Nanobody swaps against a DUF7683 domain-containing protein

The target is a DUF7683 domain-containing protein from Pseudomonadaceae.

Target sequence: MNYVIEAFDKNTEALVFEIAIPDGNFESLKAIMGWSSIEESYYGYDLDRPKLSKLEALLGRDIFDPRYDFQLGCYD

Starting nanobody, numbered sequentially along the chain: QVQLVESGGGLVQAEGSLRLSCLVSGDIPGLHNIGWYRQAPGKQREFVARIGYGDRIKYADSVRGRFTISKDNSKKTLYLQMGSLQPEDTAVYYCRLHYMGYYWGQGTQVTVSS

Predicted structure:
Amino acid sequence: MNYVIEAFDKNTEALVFEIAIPDGNFESLKAIMGWSSIEESYYGYDLDRPKLSKLEALLGRDIFDPRYDFQLGCYD
Amino acid sequence: QVQLVESGGGLVQAEGSLRLSCLVSGDIPGLHNIGWYRQAPGKQREFVARIGYGDRIKYADSVRGRFTISKDNSKKTLYLQMGSLQPEDTAVYYCRLHYMGYYWGQGTQVTVSS
């Protein structure tokens, strides 16, 4: 499974950019998202500020921008 | 295979109402992160409303107070009750689901005449 942070315009939800989460980070994602099982990861999730901050720490980069809503998406 | 089929669109006068349905077929555990988007001629597709995981609901500012999103999990159906319709609401309305990727319906036309 491939996990991606997606940034959407707050009004149109047009995709503006995305950031792939590198392989090998599932256990970190599970902890950040509070998932009980991998099956919960198959949906898309809105990312609130605390979750996005934890993902920034995981990836070692700043991501937040008030122009956008962020989601964590799952793709096979 | 997951498929989404919208229905309920049509021609309506300003200030009128319509109810859209999106039937989800295929093997999915539930209706999470499912919503409505719309595209007017010559414009980009835009968000209308979404039911996220945990039944969290979000509306675009332009429809808040006029539209109501809901679902019936047993019927695998998403609804959009649209009230106080204006000509600016004229668009093709699409249902979208996220479950290991995005699934889109073919769309249903809503036309609001003045």

All structures and binding effects here come from computation; none is measured at the bench.

1. Tyr53→Trp/Met100→Arg. The binder's Tyr53 (CDR2) rests against target Tyr43 and Tyr45; Met100 (CDR3) lies against target Met1 and Tyr42, with a backbone hydrogen bond to the latter. Due to these swaps, the predicted interaction is reinforced, and this mutant becomes the incumbent. Both positions keep their contacts, Trp53 also reaches target Glu40, and Arg100 adds a salt bridge to target Asp76. Arginine plausibly combines methionine's long reach with a complementary charge, though either swap could be responsible.

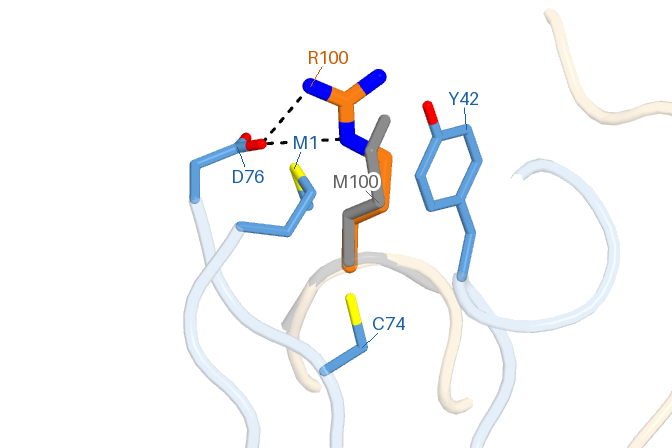
Met100→Arg beside target Met1, Tyr42, Cys74 and Asp76, with the old side chain gray, the new one orange and target residues blue. Throughout, dashed lines are the polar contacts of just the one model drawn; the text goes by what most predictions agree on, which may be fewer bonds.

2. Gly30→Phe/Gly101→Val. Both glycines make backbone hydrogen bonds, Gly30 (CDR1) to target Tyr43 and Gly101 (CDR3) to target Cys74. Computed against the incumbent, the outcome is strongly negative for binding. The mutant finds no reliable placement on the target, so its contacts cannot be read. Added bulk may obstruct a close backbone approach at either site.

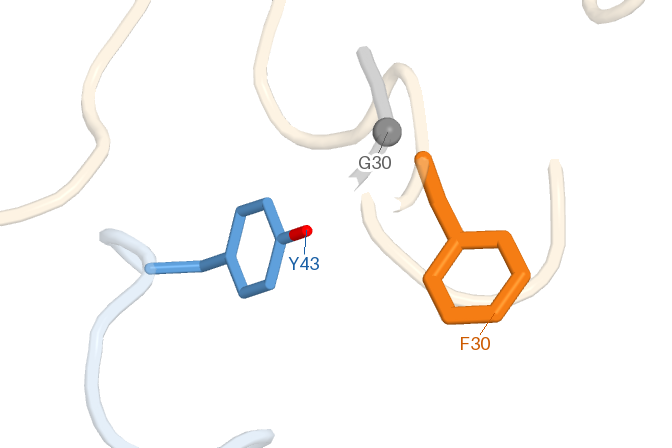
Gly30→Phe near target Tyr43.

3. Gly30→Asp/Lys58→Trp. Gly30 has its backbone bond to target Tyr43, and Lys58 (CDR2) forms a salt bridge with target Asp69. Should the binder carry these swaps, its affinity is expected to rise, making this the new incumbent. Asp30 only grazes Tyr43, Trp58 lies against target Asp46, and the binder's Asn33 gains a hydrogen bond to target Gln71. The broad indole may offer more than an exposed salt bridge did, but the swaps are not separated.

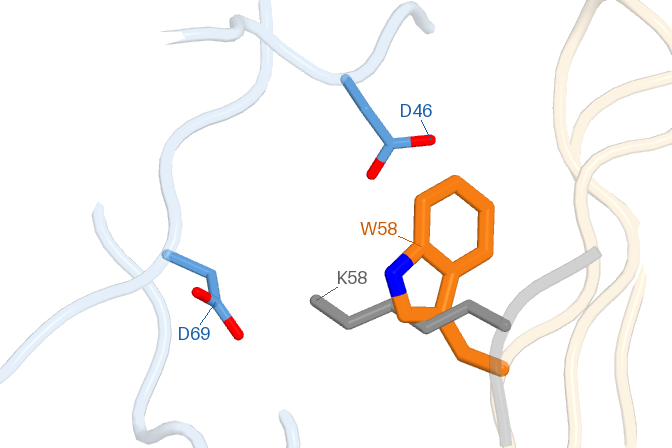
Lys58→Trp with target Asp46 and Asp69.

4. Tyr99→Phe/Gly101→Ser. In CDR3, Tyr99 sits against target Tyr42 and Tyr43, while Gly101 bonds to the backbone of target Cys74. The way I read the prediction, this pair is a large loss for binding. Phe99 keeps both aromatic contacts, but Ser101 loses the bond and merely brushes target Cys74 and Tyr75. I suspect even a small side chain at 101 disturbs the backbone pairing.

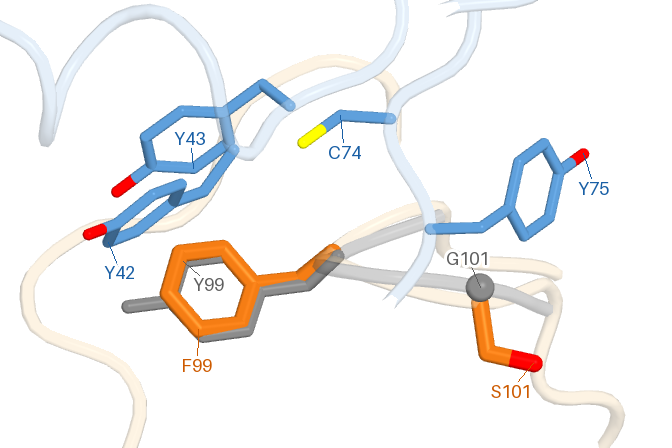
Tyr99→Phe/Gly101→Ser with target Tyr42, Tyr43, Cys74 and Tyr75.

5. Ile28→Leu/Asp30→Ile. Both CDR1 residues have only slight contact with target Tyr43. These swaps on the target: a probable wash by computation, so the incumbent stays. Leu28 remains marginal, and Ile30 makes a backbone hydrogen bond to Tyr43. That bond needs no particular side chain, which may explain why a hydrophobic residue can replace an acid here.

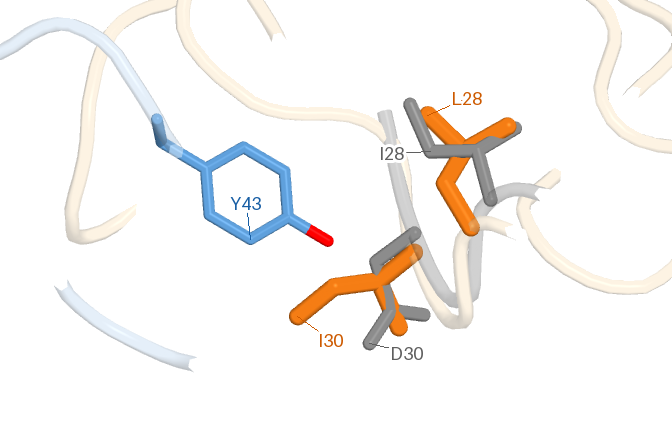
Ile28→Leu/Asp30→Ile near target Tyr43.

6. Asn33→Gly/Tyr99→Phe. Asn33 (CDR1) nestles against target Gly44 and hydrogen-bonds to its backbone and to target Gln71; Tyr99 contacts target Tyr42 and Tyr43. On the matter of this pair, predicted binding suffers. Phe99 keeps its contacts, but Gly33 hardly reaches Gly44, and the binder's Tyr37 and Arg50 lose their bonds to target Glu13. New contacts, including a salt bridge from binder Arg56 to target Asp48, apparently fail to make up for the emptied position 33.

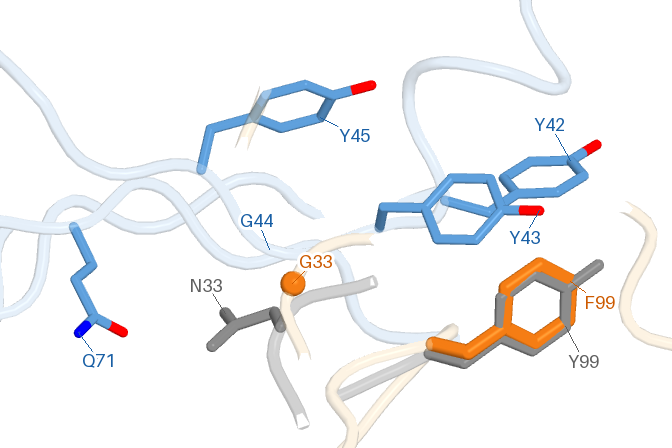
Asn33→Gly/Tyr99→Phe with target Tyr42, Tyr43, Gly44, Tyr45 and Gln71.

7. Asn33→Val/Arg96→Asn. Asn33 bonds to target Gly44 and Gln71, and Arg96 (CDR3) forms a salt bridge with target Glu13. Due to these swaps, the modelled interaction is severely undermined. Val33 still touches Gly44, but its side chain cannot hydrogen-bond, and the short, neutral Asn96 has no lasting target contact. Giving up polar links at both sites probably accounts for the drop.

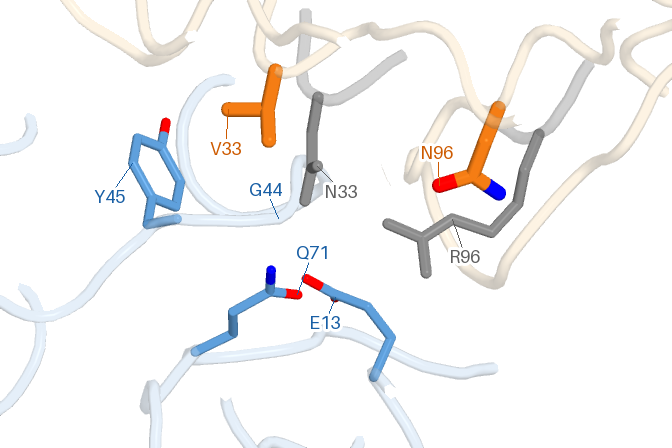
Asn33→Val/Arg96→Asn with target Glu13, Gly44, Tyr45 and Gln71.

8. Asn33→Met/Tyr102→Asn. Asn33 again starts with its bonds to target Gly44 and Gln71; Tyr102 (CDR3) hydrogen-bonds to target Glu6 and leans on target Tyr75. Computed against the incumbent, the outcome is flat for binding, and neither swap is kept. Met33 spreads across target Gly44, Tyr45 and Gln71, while Asn102 hydrogen-bonds to Tyr75. Flexible packing at 33 may substitute for hydrogen bonds, though opposing effects could also be cancelling.

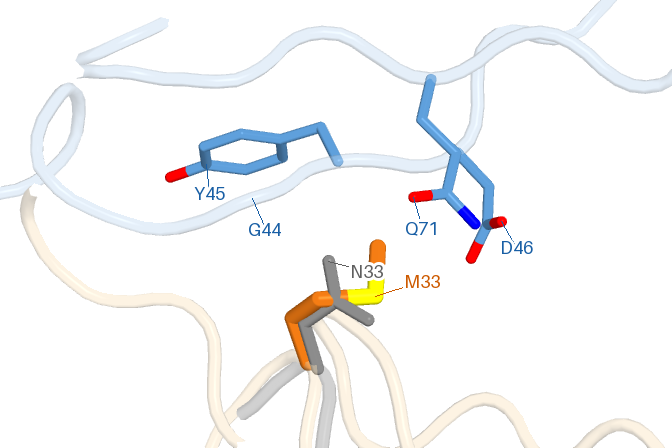
Asn33→Met with target Gly44, Tyr45, Asp46 and Gln71.

9. Pro29→Val/Arg50→Ser. Pro29 (CDR1) skims target Tyr43, while Arg50 (CDR2) forms salt bridges with target Glu13 and Asp46. Should the binder carry these swaps, its predicted affinity will fall sharply. Val29 stays peripheral and Ser50 has no stable contact. The binder's Tyr37 also loses Glu13 and Trp58 loses Asp46, although Ile28 settles against Tyr43. Removing the positive charge between these target acids is the likeliest cause.

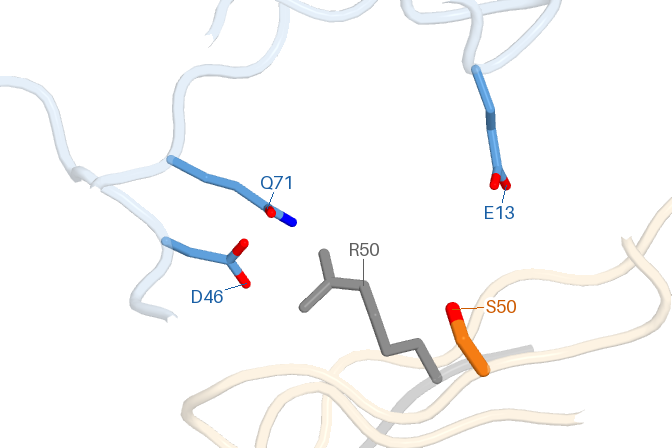
Arg50→Ser with target Glu13, Asp46 and Gln71.

10. Gly52→Tyr/Tyr99→Gly. Gly52 (CDR2) lies just within reach of target Asp46, and Tyr99 rests against target Tyr42 and Tyr43. As I see the prediction, this is a major loss for binding. No dependable bound arrangement emerges. Deleting the ring at 99 could remove packing and loosen CDR3, while a ring at 52 could crowd the interface; I cannot tell which matters more.

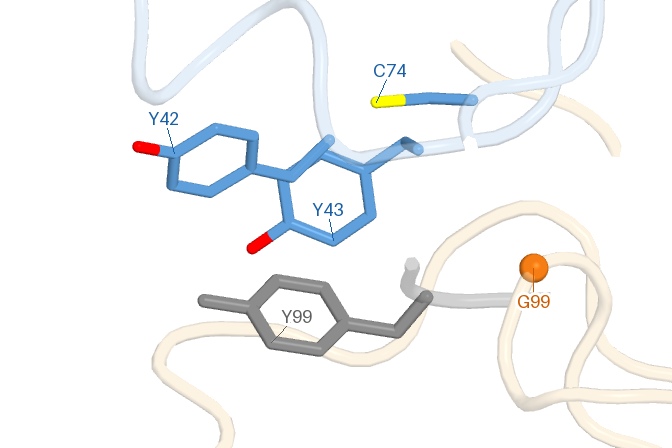
Tyr99→Gly, overlaid on the incumbent's pose, with target Tyr42, Tyr43 and Cys74.

11. His32→Phe/Trp53→Tyr. His32 (CDR1) contacts target Tyr43, and Trp53 now contacts target Tyr43 and Tyr45. These swaps on the target: a probable large improvement in predicted binding, and the mutant takes over as incumbent. Phe32 spans both tyrosines, while Tyr53, the starting residue restored, touches only Tyr45. A nonpolar ring at 32 seems to suit this aromatic patch, and the smaller ring at 53 may leave it room.

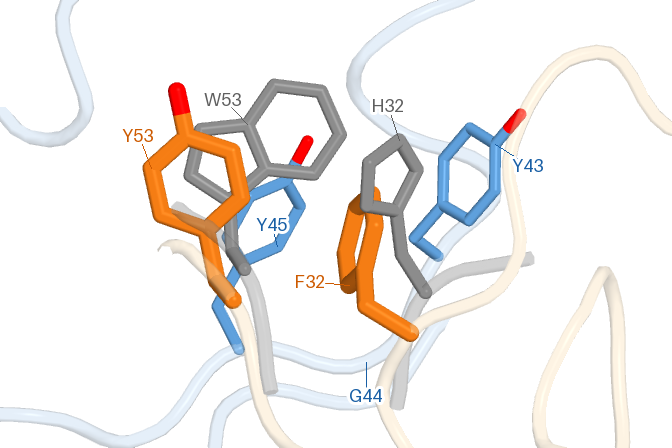
His32→Phe/Trp53→Tyr with target Tyr43, Gly44 and Tyr45.

12. Trp58→Tyr/His98→Tyr. Trp58 rests against target Asp46. His98 (CDR3) fits among target Tyr43, Gly44, Gly73 and Tyr75 and hydrogen-bonds to the backbone of target Cys74. On the matter of these swaps, computed binding suffers badly. Tyr58 hydrogen-bonds to Asp46, and Tyr98 keeps most of histidine's contacts. However, both Tyr98 and the binder's Tyr102 are now off Tyr75, and Arg100 loses its packing against target Asp76. The larger ring at 98 may displace CDR3.

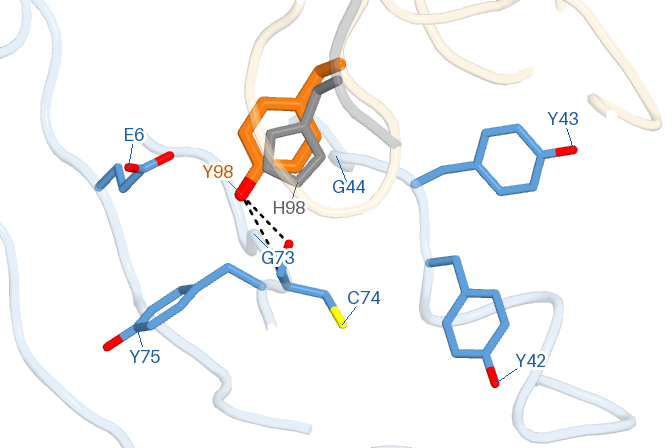
His98→Tyr with target Glu6, Tyr42, Tyr43, Gly44, Gly73, Cys74 and Tyr75.

13. Asp30→Gln/Gly101→Ser. In this incumbent, Asp30 makes a backbone hydrogen bond to target Tyr43, and Gly101 still pairs with target Cys74. Due to these swaps, the predicted interaction is greatly weakened. Gln30 preserves its bond, whereas Ser101 loses the pairing and only skims target Cys74 and Tyr75. This repeats mutant 4 with a different accompanying swap, strengthening the suspicion that 101 needs glycine.

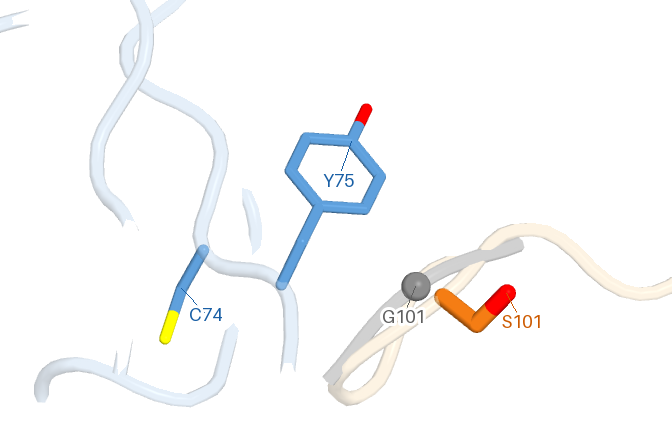
Gly101→Ser with target Cys74 and Tyr75.

14. Asp30→Glu/Gly101→Tyr. The same backbone bonds, to target Tyr43 and Cys74 respectively, are in play. Computed against the incumbent, the outcome is heavily negative for binding. Glu30 keeps its bond. Tyr101 touches and hydrogen-bonds to target Asp76 but loses Cys74. Elsewhere, packing disappears between binder Phe32 and target Tyr45, His98 and target Tyr43, and Arg100 and Asp76. The new side chain apparently costs the loop its close fit.

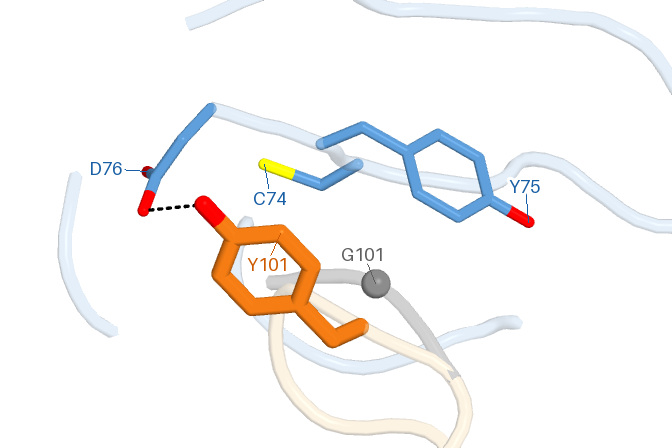
Gly101→Tyr with target Cys74, Tyr75 and Asp76.

15. Phe32→Leu/Arg100→Lys. Phe32 covers target Tyr43 and Tyr45; Arg100 contacts target Met1 and Tyr42 and forms a salt bridge with target Asp76. Should the binder carry these swaps, its affinity is expected to drop steeply. Leu32 reaches only Tyr43. Lys100 keeps Met1 and Tyr42, including the backbone bond, but misses Asp76. Both swaps preserve chemical class, so shape and reach probably matter at one or both positions.

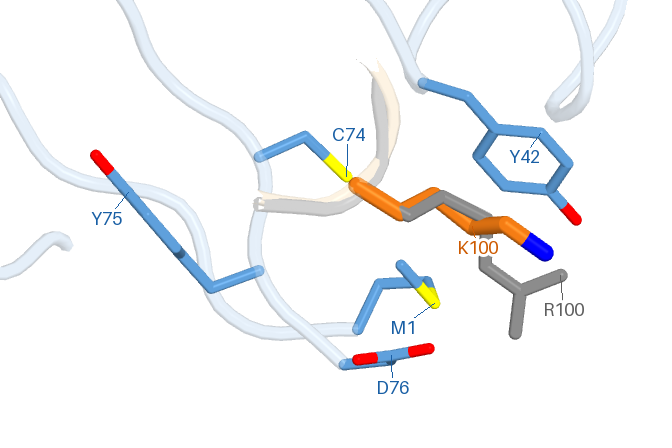
Arg100→Lys with target Met1, Tyr42, Cys74, Tyr75 and Asp76.

16. Arg96→Ile/Tyr102→Arg. Arg96 now only grazes target Glu13, while Tyr102 bonds to target Glu6 and rests on target Tyr75. The way I read the model, this pair is a large loss for binding. Ile96 makes no persistent contact. Arg102 forms a salt bridge with Glu6 and touches target Phe8 but leaves Tyr75, and the binder's His98 loses target Tyr43. The contacts do not fully explain so large a drop; Arg96 might help shape CDR3.

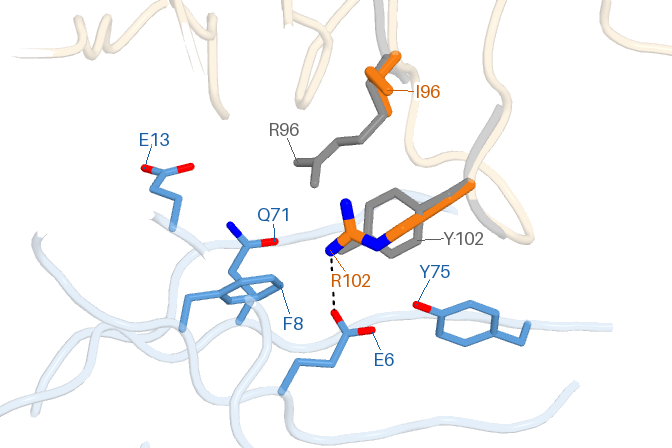
Arg96→Ile/Tyr102→Arg with target Glu6, Phe8, Glu13, Gln71 and Tyr75.

17. Asp30→Thr/Asn33→Tyr. Asp30 has its backbone bond to target Tyr43; Asn33 touches target Gly44 and bonds to target Gln71. These swaps on the target: probable severe impairment of computed binding. Thr30 trades its bond for packing. Tyr33 contacts target Gly44, Tyr45, Asp46 and Gln71, hydrogen-bonding to the last two, and binder Tyr102 gains a bond to Gln71. Yet Phe32 loses Tyr45, and Tyr37 and Arg50 lose target Glu13. The rigid ring may win local contacts by shifting the rest of the binder.

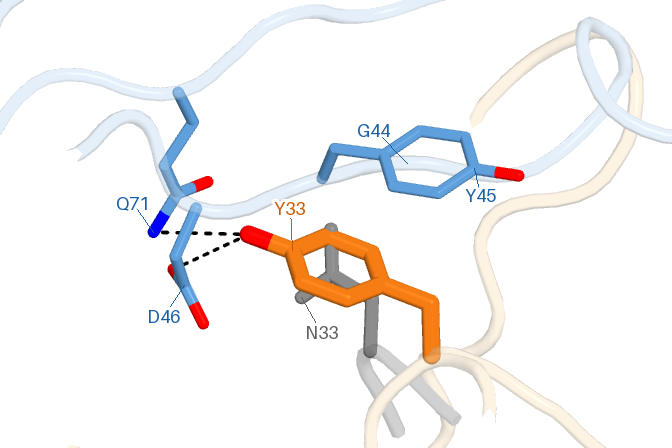
Asn33→Tyr with target Gly44, Tyr45, Asp46 and Gln71.

18. His98→Glu/Arg100→Met. His98 lies among target Tyr43, Gly44, Gly73, Cys74 and Tyr75, and Arg100 links target Met1, Tyr42 and Asp76. On the matter of this pair, predicted binding suffers greatly. Glu98 holds only Gly44, through packing and a backbone bond, and brings its negative charge close to target Glu6. Met100 keeps Met1 and Tyr42 but loses Asp76. Charge repulsion, lost ring packing and the missing salt bridge probably all contribute.

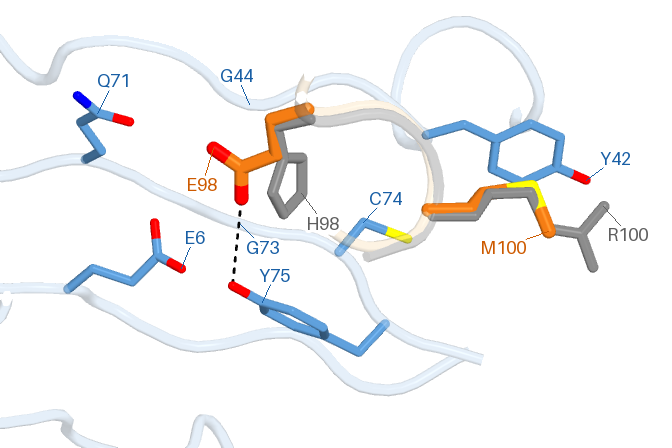
His98→Glu/Arg100→Met with target Glu6, Tyr42, Gly44, Gln71, Gly73, Cys74 and Tyr75.

The best design is mutant 11, which carries Gly30→Asp/His32→Phe/Lys58→Trp/Met100→Arg relative to the start. It is predicted to bind far better than the starting nanobody, with a confidently modelled interface.

Final sequence: QVQLVESGGGLVQAEGSLRLSCLVSGDIPDLFNIGWYRQAPGKQREFVARIGYGDRIWYADSVRGRFTISKDNSKKTLYLQMGSLQPEDTAVYYCRLHYRGYYWGQGTQVTVSS

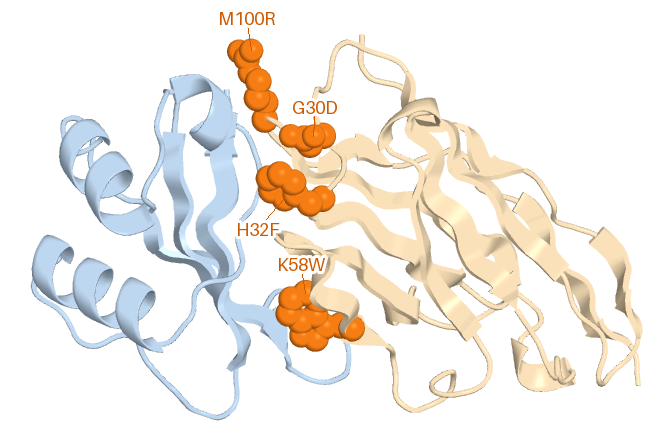
The final complex, with the target pale blue, the binder pale orange and side chains that differ from the start as orange spheres.

Since every swap was tested in a pair, preferences at single positions are inferences. The predictions favor aromatic binder residues against target Tyr42, Tyr43 and Tyr45: Phe32, Tyr53 and Tyr99. They favor a close-fitting CDR3, with compact His98 and Gly101 bonding to the backbone of target Cys74, and Tyr102 meeting target Glu6 and Tyr75. For the target's acids, they favor Arg50 between Glu13 and Asp46, Arg100 at Asp76, and Trp58 alongside Asp46, with framework Tyr37 and Phe47 at Glu13. Binder position 33 appears to want a medium-sized side chain, asparagine or perhaps methionine, that reaches target Gly44 and Gln71. Position 30 bonds through its backbone and seems more permissive.

The predictions disfavor any tested replacement of Gly101 or Arg96, a larger ring or an acid at 98, glycine, valine or tyrosine at 33, and giving up the arginine at 50 or 100. They also warn against gaining local contacts at the expense of those already holding the interface together.